# Design review: a nanobody against a Diphyllobothriidae lipocalin-family protein

The target is a lipocalin/cytosolic fatty-acid binding domain-containing protein from Diphyllobothriidae.

Target sequence: MDKFIGTWKLENNENFVDYLNRLGAPALVSKFVNRQPVKVYIRQEGDEYIIESVTAAIKITTNFKLDETFEEPIMGESTAKNKSLIRLENGVLHYRQRGKKPREKKEQESNSTWSVDGDRLNVVS

Starting nanobody, numbered sequentially rather than by an antibody scheme: EVQLVESGGGVVQPGGSLRLSCVASRITYGLQSMAWYRQTPGNQRDWLATILLSGSTFYADSVKGRFTVSRDNAKNTVYLQMNSLRPEDTALYYCRDLLTVYWGQGTLVTVSS

Computed backbone of the complex, before any changes:
């Protein structure tokens, strides 16, 4: 985890723009967010880790312990939760998010890998 | 769970002013961008204004220059200052977090001569 600790800058994610549009944000807000990178702050507090992903419009904070499942909100939902897991394997973080929206028939699963290459943080879905 | 409480609605004459408040008692992802909407009977909720985490503000053309959105992060409160009110501003007013789909009960604004 030591090489992940710090402040990182990612290119902006168009999926966030689509989500904001669904919540009623105007096209002007989408244009602003599209042109700004996502800043990622990773820190450790005791045996917990904290990942904060920050844009001009939104901030997402994830608190977790490695190799322990945790609950986090499903974006756009008020009551539904993902059951998520973050594992460190060979210097790569594996982030699994698994949950079911109330109106969907099937549980959804998202996986991403997080890696450090020099002074770059790479996030691949 | 996020609970949003709108307040500050009331009855006012045309040309009058009101200040609405939106207090978030829980924030699922911490402090977020917030938006104001309004709804008349039989219609969809209309977007009015947004204040971003950065402090940037955006307005619908129908309210630009008359309404001002602001926030007090220490109180987890967003405000909508409504000036030069018109009868067509009569509606139920809502606030919402940009990350989640959550509606409060709203606060009623009535503008009548």
């Amino acid at each position: 985890m030591d090489k992940f600790i710090g402040t990182w800058k990612l290119e902006n994610n168009e999926n966030f723009v689509d989500y904001l549009n669904r919540l009623g944000a105007p096209a002007l807000v989408s244009k602003f967010v599209n042109r700004q990178p996502v800043k990622v702050y990773i820190r450790q507090e005791g045996d917990e880790y904290i990942i904060e992903s920050v844009t001009a419009a939104i901030k997402i904070t994830t608190n977790f312990k490695l190799d322990e499942t945790f609950e986090e909100p499903i974006m756009g939902e008020s009551t539904a939760k993902n059951k998520s897991l973050i594992r460190l394997e060979n210097g790569v973080l594996h982030y699994r998010q698994r949950g079911k929206k109330p109106r969907e028939k099937k549980e959804q699963e998202s996986n991403s890998t997080w890696s450090v290459d020099g002074d770059r943080l790479n996030v691949v879905s | 769970e996020v609970q949003l409480v709108e307040s500050g609605g009331g009855v006012v004459q045309p040309g009058g002013s009101l200040r609405l408040s939106c207090v978030a008692s829980r924030i699922t992802y911490g402090l977020q961008s917030m938006a104001w909407y309004r709804q008349t009977p039989g219609n969809q909720r209309d977007w009015l204004a947004t204040i971003l985490l950065s402090g940037s503000t955006f307005y619908a053309d129908s309210v630009k220059g008359r309404f001002t959105v602001s926030r007090d992060n220490a109180k987890n409160t967003v405000y909508l200052q409504m000036n030069s009110l018109r009868p067509e501003d009569t509606a139920l007013y809502y606030c919402r977090d940009l990350l989640t789909v959550y509606w409060g009960q709203g606060t009623l604004v009535t503008v009548s001569s």

All structures and outcomes here are computed predictions, not measurements.

## CDR3 beside the target's helix and loop

Round 1 makes the CDR3 mutation Thr100Ser, where the threonine only grazes target Tyr19 and Leu23. The change is expected to enhance affinity, and this design becomes the baseline, the best so far and the parent for further mutations. Ser100 lies lightly against target Leu23 and Gly76. Elsewhere, binder Glu1 reaches target Thr79, and binder Tyr29 meets target Met75 and hydrogen-bonds to its backbone. Removing a methyl group may let the binder settle closer to this target loop.

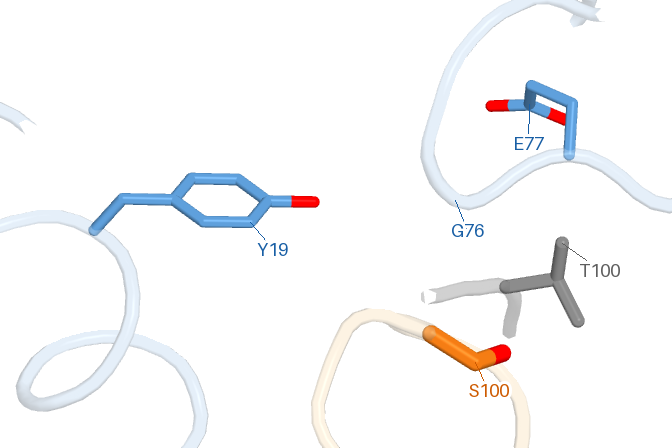
Thr100Ser near target Tyr19, Gly76 and Glu77, with the old side chain gray, the new one orange and target residues blue. Each close-up shows one of several predicted models, with close polar atoms joined by dashes; the discussion ignores those that don't recur across predictions.

## CDR1 and CDR2 around the target's Ala56 loop

Round 2 tries Leu53Tyr in CDR2. The leucine rests against target Ala57, Ile58 and Lys59 and shares a backbone hydrogen bond with target Ala56. The variant is expected to be a stronger binder, so Tyr53 is carried forward. It keeps the same partners, while binder Tyr29 loses touch with target Ile60. The contacts do not explain the gain, though a flat ring may cover this stretch better.

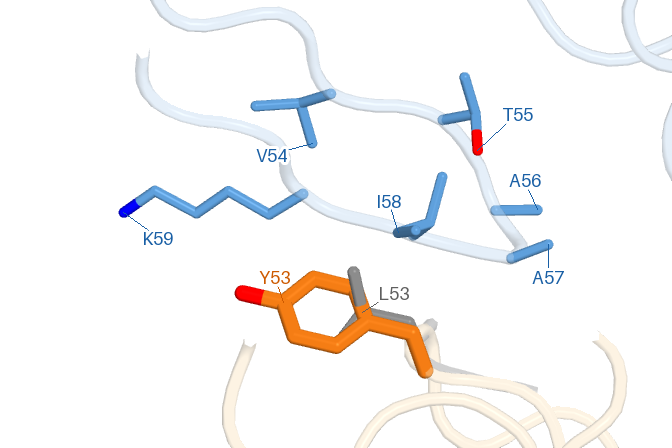
Leu53Tyr beside target residues Val54 through Lys59.

Round 3 combines Gln32Phe + Tyr53Ala. In CDR1, Gln32 touches target Ile58 and hydrogen-bonds to the backbone of target Lys59, while binder Tyr53 covers target Ala57 through Lys59. The pair is expected to reduce affinity greatly and is dropped. No reliable bound arrangement emerges. Losing the glutamine's amide or the tyrosine's ring could each be responsible.

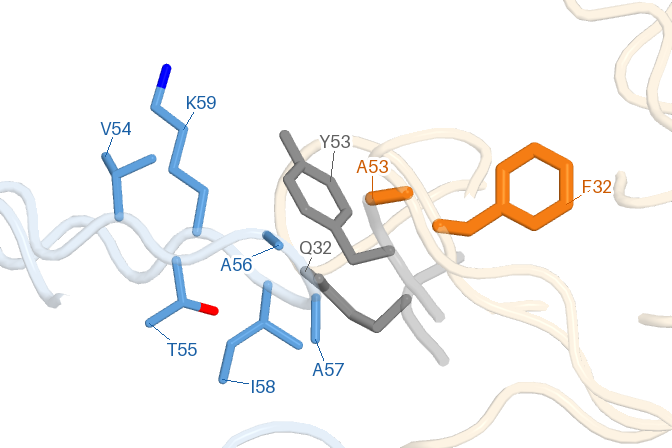
Gln32Phe + Tyr53Ala beside target residues Val54 through Lys59.

In round 4, Gln32Asn + Phe58Gly shortens that same glutamine and removes a CDR2 ring that lies on the target's helical Leu28, Val29 and Phe32. A far weaker binder is expected, and the baseline stands. The complex cannot be modelled with confidence. Asparagine may fall short of the target Lys59 backbone, and glycine would leave a hydrophobic patch uncovered, but these effects cannot be separated.

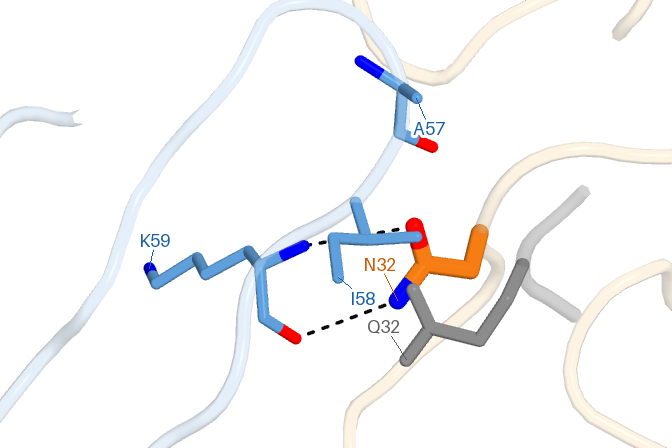
Gln32Asn near target Ala57, Ile58 and Lys59.

Round 5 pairs Thr28Tyr + Leu52Trp. Thr28 in CDR1 contacts target Pro73, and Leu52 in CDR2 sits between the target's helix (Phe32, Val33) and loop (Ala56, Ala57). Together the mutations are expected to reduce affinity sharply, and neither is kept. The binder's placement becomes uncertain. Tryptophan may be too large for the space, although the added bulk at position 28 could also matter.

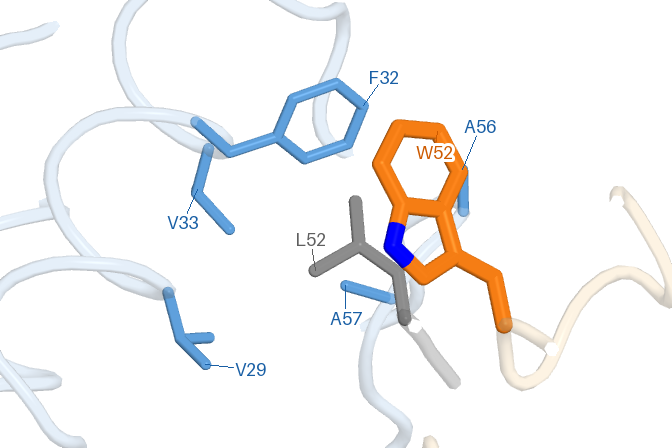
Leu52Trp among target Val29, Phe32, Val33, Ala56 and Ala57.

Round 6 tests Tyr53Met alone, replacing the ring that lies along target Ala57, Ile58 and Lys59. This design is expected to be a much weaker binder, so tyrosine stays. There is no dependable model of the new contacts. Since leucine supports a defined complex here, hydrophobicity alone seems insufficient, and a flexible, unbranched chain may suit this surface poorly.

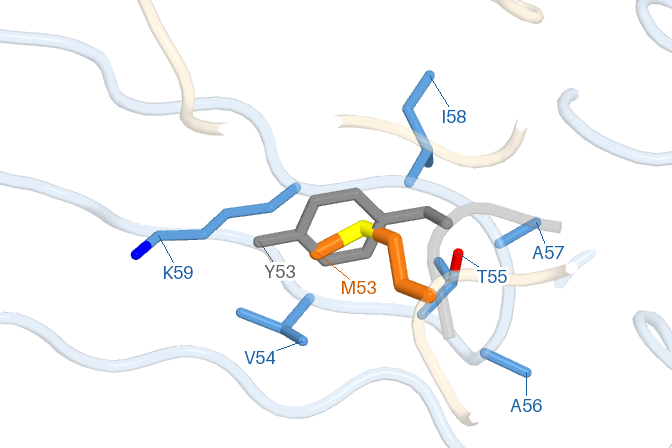
Tyr53Met beside target residues Val54 through Lys59.

Round 7 makes Thr50Ile + Tyr53His in CDR2, changing a threonine that touches target Val29 along with the tyrosine over target Ala57 through Lys59. The combination is expected to reduce affinity and is set aside. Ile50 contacts target Pro26 instead, while His53 retains the tyrosine's partners and backbone bond. A smaller ring may preserve the arrangement with less coverage, but the shift at position 50 could equally account for the loss.

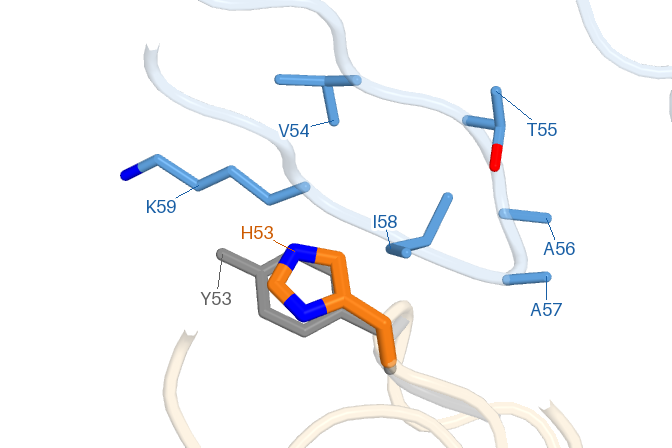
Tyr53His beside target residues Val54 through Lys59.

Round 8 introduces Ser33Ala in CDR1, where the serine hydrogen-bonds to the backbone of target Ala57. The result is expected to be a weaker binder, and Ser33 remains. Alanine only brushes Ala57. Binder Tyr53 and Ser54 gain hydrogen bonds to the same loop's backbone, but binder Thr28 leaves target Pro73 and binder Leu98 leaves target Leu20. The hydroxyl probably helps position the wider interface.

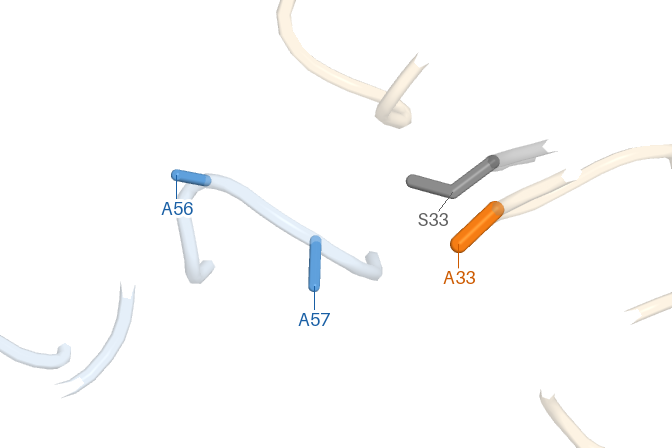
Ser33Ala next to target Ala56 and Ala57.

With Leu52Gln, round 9 puts a polar side chain where leucine contacts target Phe32, Val33, Ala56 and Ala57. It is expected to reduce affinity severely and is not adopted. The prediction gives no trustworthy complex. A likely reason is that an amide gives up water on burial and finds little compensation among these nonpolar side chains.

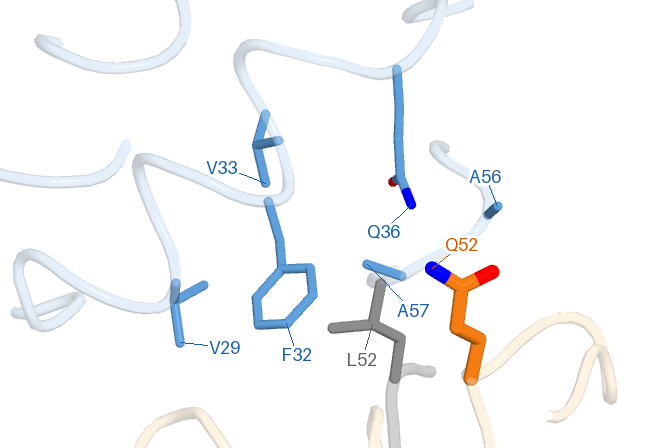
Leu52Gln among target Val29, Phe32, Val33, Gln36, Ala56 and Ala57.

## CDR3 near target Leu23

Round 10 makes Val101Pro in CDR3, where valine leans on target Arg103. A stronger binder is expected, and Pro101 joins the baseline. The proline contacts target Leu23, and binder Val2 now reaches target Ser78. Proline restricts the backbone and may hold CDR3 in a shape that fits the target.

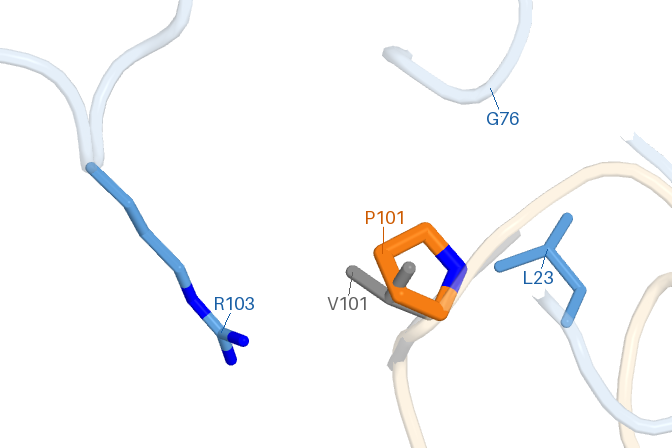
Val101Pro near target Leu23, Gly76 and Arg103.

Round 11 tries Arg96Trp. This CDR3 arginine touches target Leu23 and hydrogen-bonds to its backbone. The mutation is expected to reduce affinity, so arginine is retained. Tryptophan still meets Leu23 but lacks the bond. Binder Val2 and Leu99 also lose their packing against target Ser78 and Tyr19, respectively, and binder Ser100 loses a hydrogen bond to target Gly76. Arginine plausibly anchors CDR3 by donating to a carbonyl at the helix end.

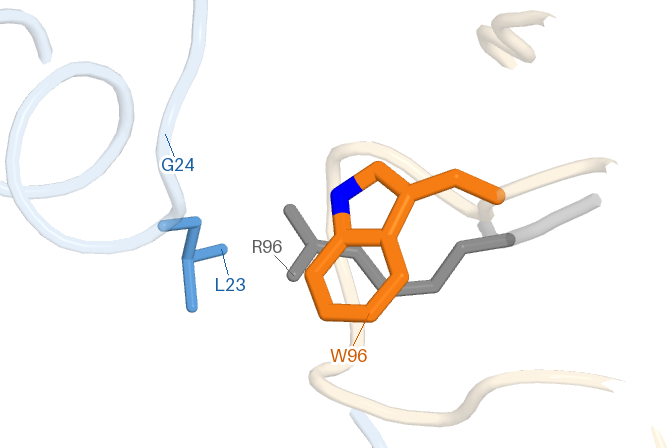
Arg96Trp next to target Leu23 and Gly24.

## CDR2 and CDR3 against the target's helices

In round 12, Leu52Tyr replaces a leucine that now contacts target Phe32, Val33 and Ala56. The design is expected to be a far weaker binder and is discarded. Its bound position is unresolved. Taken with glutamine, and less directly with tryptophan, this suggests a site that needs both moderate size and nonpolar character.

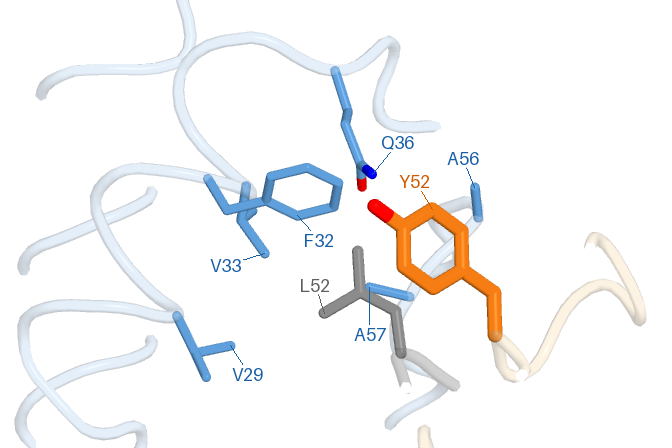
Leu52Tyr among target Val29, Phe32, Val33, Gln36, Ala56 and Ala57.

Round 13 tests Ser56Ile at a CDR2 serine lying against target Phe32. This is expected to reduce affinity, leaving the baseline unchanged. Isoleucine touches the same ring and gains no other partner, so the contacts offer no clear explanation.

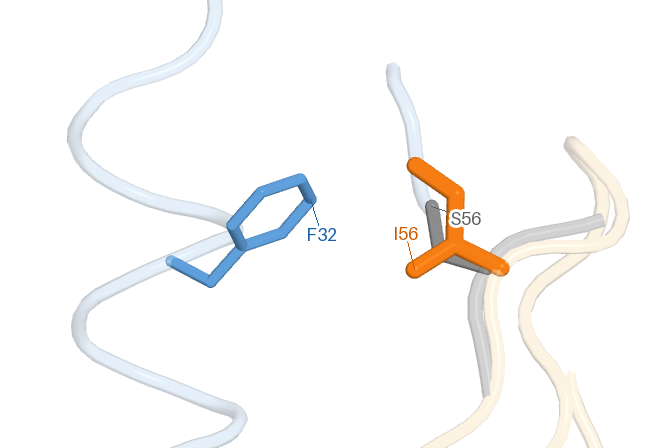
Ser56Ile beside target Phe32.

Round 14 combines Ser54Asp + Leu98Ile. Ser54 in CDR2 rests on target Ala56 and shares a backbone hydrogen bond with it, while Leu98 in CDR3 touches target Leu20. The pair is expected to enhance affinity, and both mutations enter the baseline. Each new residue keeps its predecessor's contacts. Aspartate may stabilize the CDR2 turn, or isoleucine may fit the helix better, but neither can be credited alone.

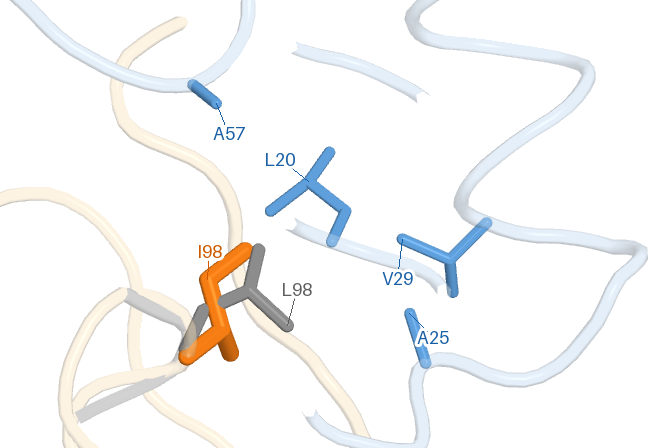
Leu98Ile near target Leu20, Ala25, Val29 and Ala57.

## CDR3 between target Gly76 and Arg103

Round 15 makes Pro101Lys, at a proline that contacts target Arg103 in the current baseline. A much weaker binder is expected, and proline stays. Lysine finds no stable partner. Binder Tyr29 gains target Met75, but binder Trp47 leaves target Pro26, binder Ile98 leaves target Leu20, and binder Arg96 loses its bond to target Leu23. A looser loop and repulsion from Arg103 are both plausible causes.

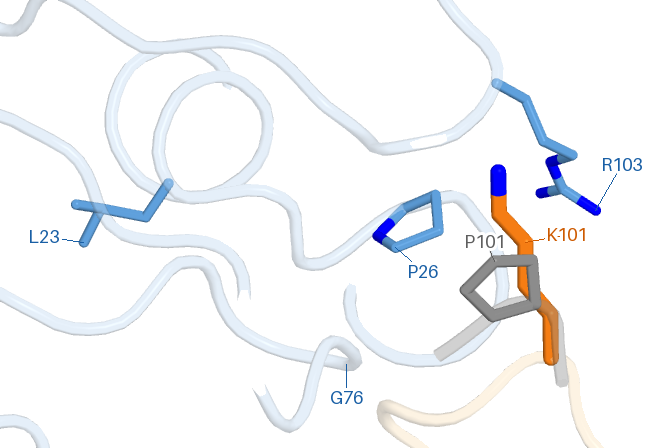
Pro101Lys near target Leu23, Pro26, Gly76 and Arg103.

Round 16 tries Ser100Thr + Pro101Thr. The serine touches target Gly76 and hydrogen-bonds to its backbone, and the proline lies against target Arg103. These mutations are expected to reduce affinity greatly and are rejected. Thr100 has no lasting contact, and Thr101 only skims Gly76. Binder Arg96 again loses its bond to target Leu23, while binder Ile98 and Leu99 part from target Leu20 and Phe16, respectively. Both changes remove residues favored earlier, so either could disturb CDR3's shape.

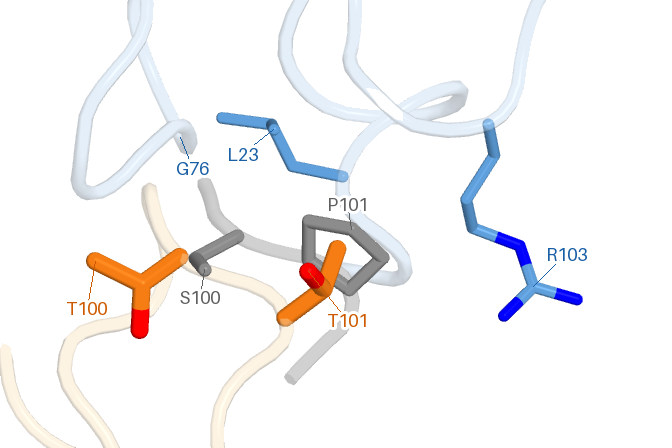
Ser100Thr + Pro101Thr near target Leu23, Gly76 and Arg103.

## The aromatic contacts and the CDR2 turn

Round 17 pairs Tyr29Phe + Phe58Leu. Tyr29 in CDR1 contacts target Ile58, Ile60 and Pro73, and binder Phe58 spans target Leu28, Val29 and Phe32. The variant is expected to be a weaker binder and is not carried forward. Phe29 keeps its partners and adds target Met75, whereas Leu58 no longer reaches Leu28. Binder Trp47 picks up target Leu28 and Val29, and binder Leu52 picks up target Val33. These additions apparently fail to offset the missing hydroxyl at 29, the missing ring at 58, or both.

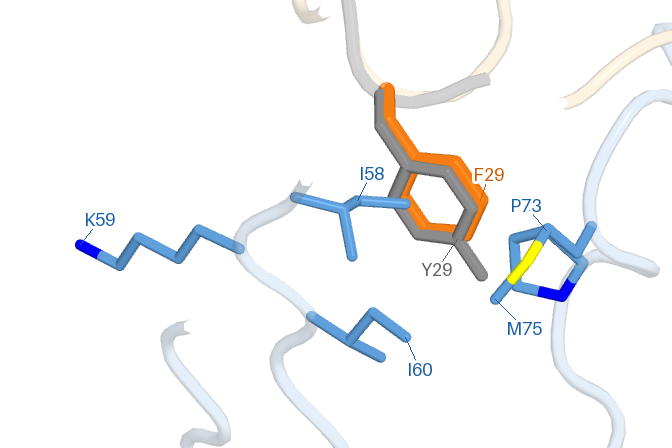
Tyr29Phe near target Ile58, Lys59, Ile60, Pro73 and Met75.

Round 18 introduces Asp54Leu, where aspartate sits against target Ala56 with a hydrogen bond between their backbones. The mutation is expected to reduce affinity substantially, so Asp54 is kept. Leucine preserves those contacts and adds target Thr55, but the binder shifts. Its Tyr29 gains target Met75, while its Trp47, Thr50 and Ser56 lose target Pro26, Val29 and Phe32, respectively. A small polar residue, whether serine or aspartate, may support a turn that keeps CDR2 against the helix.

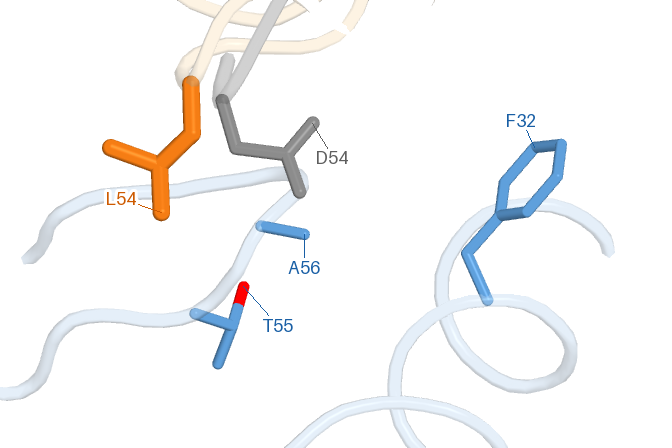
Asp54Leu near target Phe32, Thr55 and Ala56.

## The whole interface

The best design is the round 14 baseline, carrying Leu53Tyr + Ser54Asp + Leu98Ile + Thr100Ser + Val101Pro. It is expected to be a far stronger binder than the starting nanobody, and its interface is modelled with confidence.

Final sequence: EVQLVESGGGVVQPGGSLRLSCVASRITYGLQSMAWYRQTPGNQRDWLATILYDGSTFYADSVKGRFTVSRDNAKNTVYLQMNSLRPEDTALYYCRDILSPYWGQGTLVTVSS

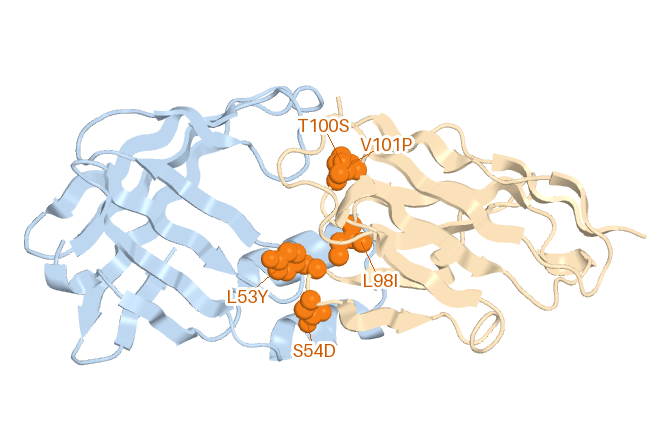
The final complex, with the target pale blue, the binder pale orange and side chains that differ from the start as orange spheres.

Along target Ala56 through Lys59, the predictions favor hydrogen bonds to the backbone, supplied by the side chains of binder Gln32 and Ser33 and the main chain at binder positions 53 and 54. Tyrosine is the preferred residue tried at 53, and 54 suits a small polar one. Nonpolar target surfaces call for matching cover: binder Leu52 between helix and loop, binder Phe58 on the helix, binder Tyr29 by target Ile60 and Pro73, and binder Ile98 and Leu99 near target Phe16, Tyr19 and Leu20. Support for binder positions 29, 32, 58 and 98 comes from paired mutations, and for 99 from modelled contacts alone.

In the rest of CDR3, the predictions favor Arg96 bonding to the target Leu23 backbone, a small serine at 100 and a rigid proline at 101. They disfavor bulky or polar residues at 52, methionine at 53, larger hydrophobic side chains at 54 and 56, lysine at 101, and losing the hydrogen bonds made by Ser33 and Arg96.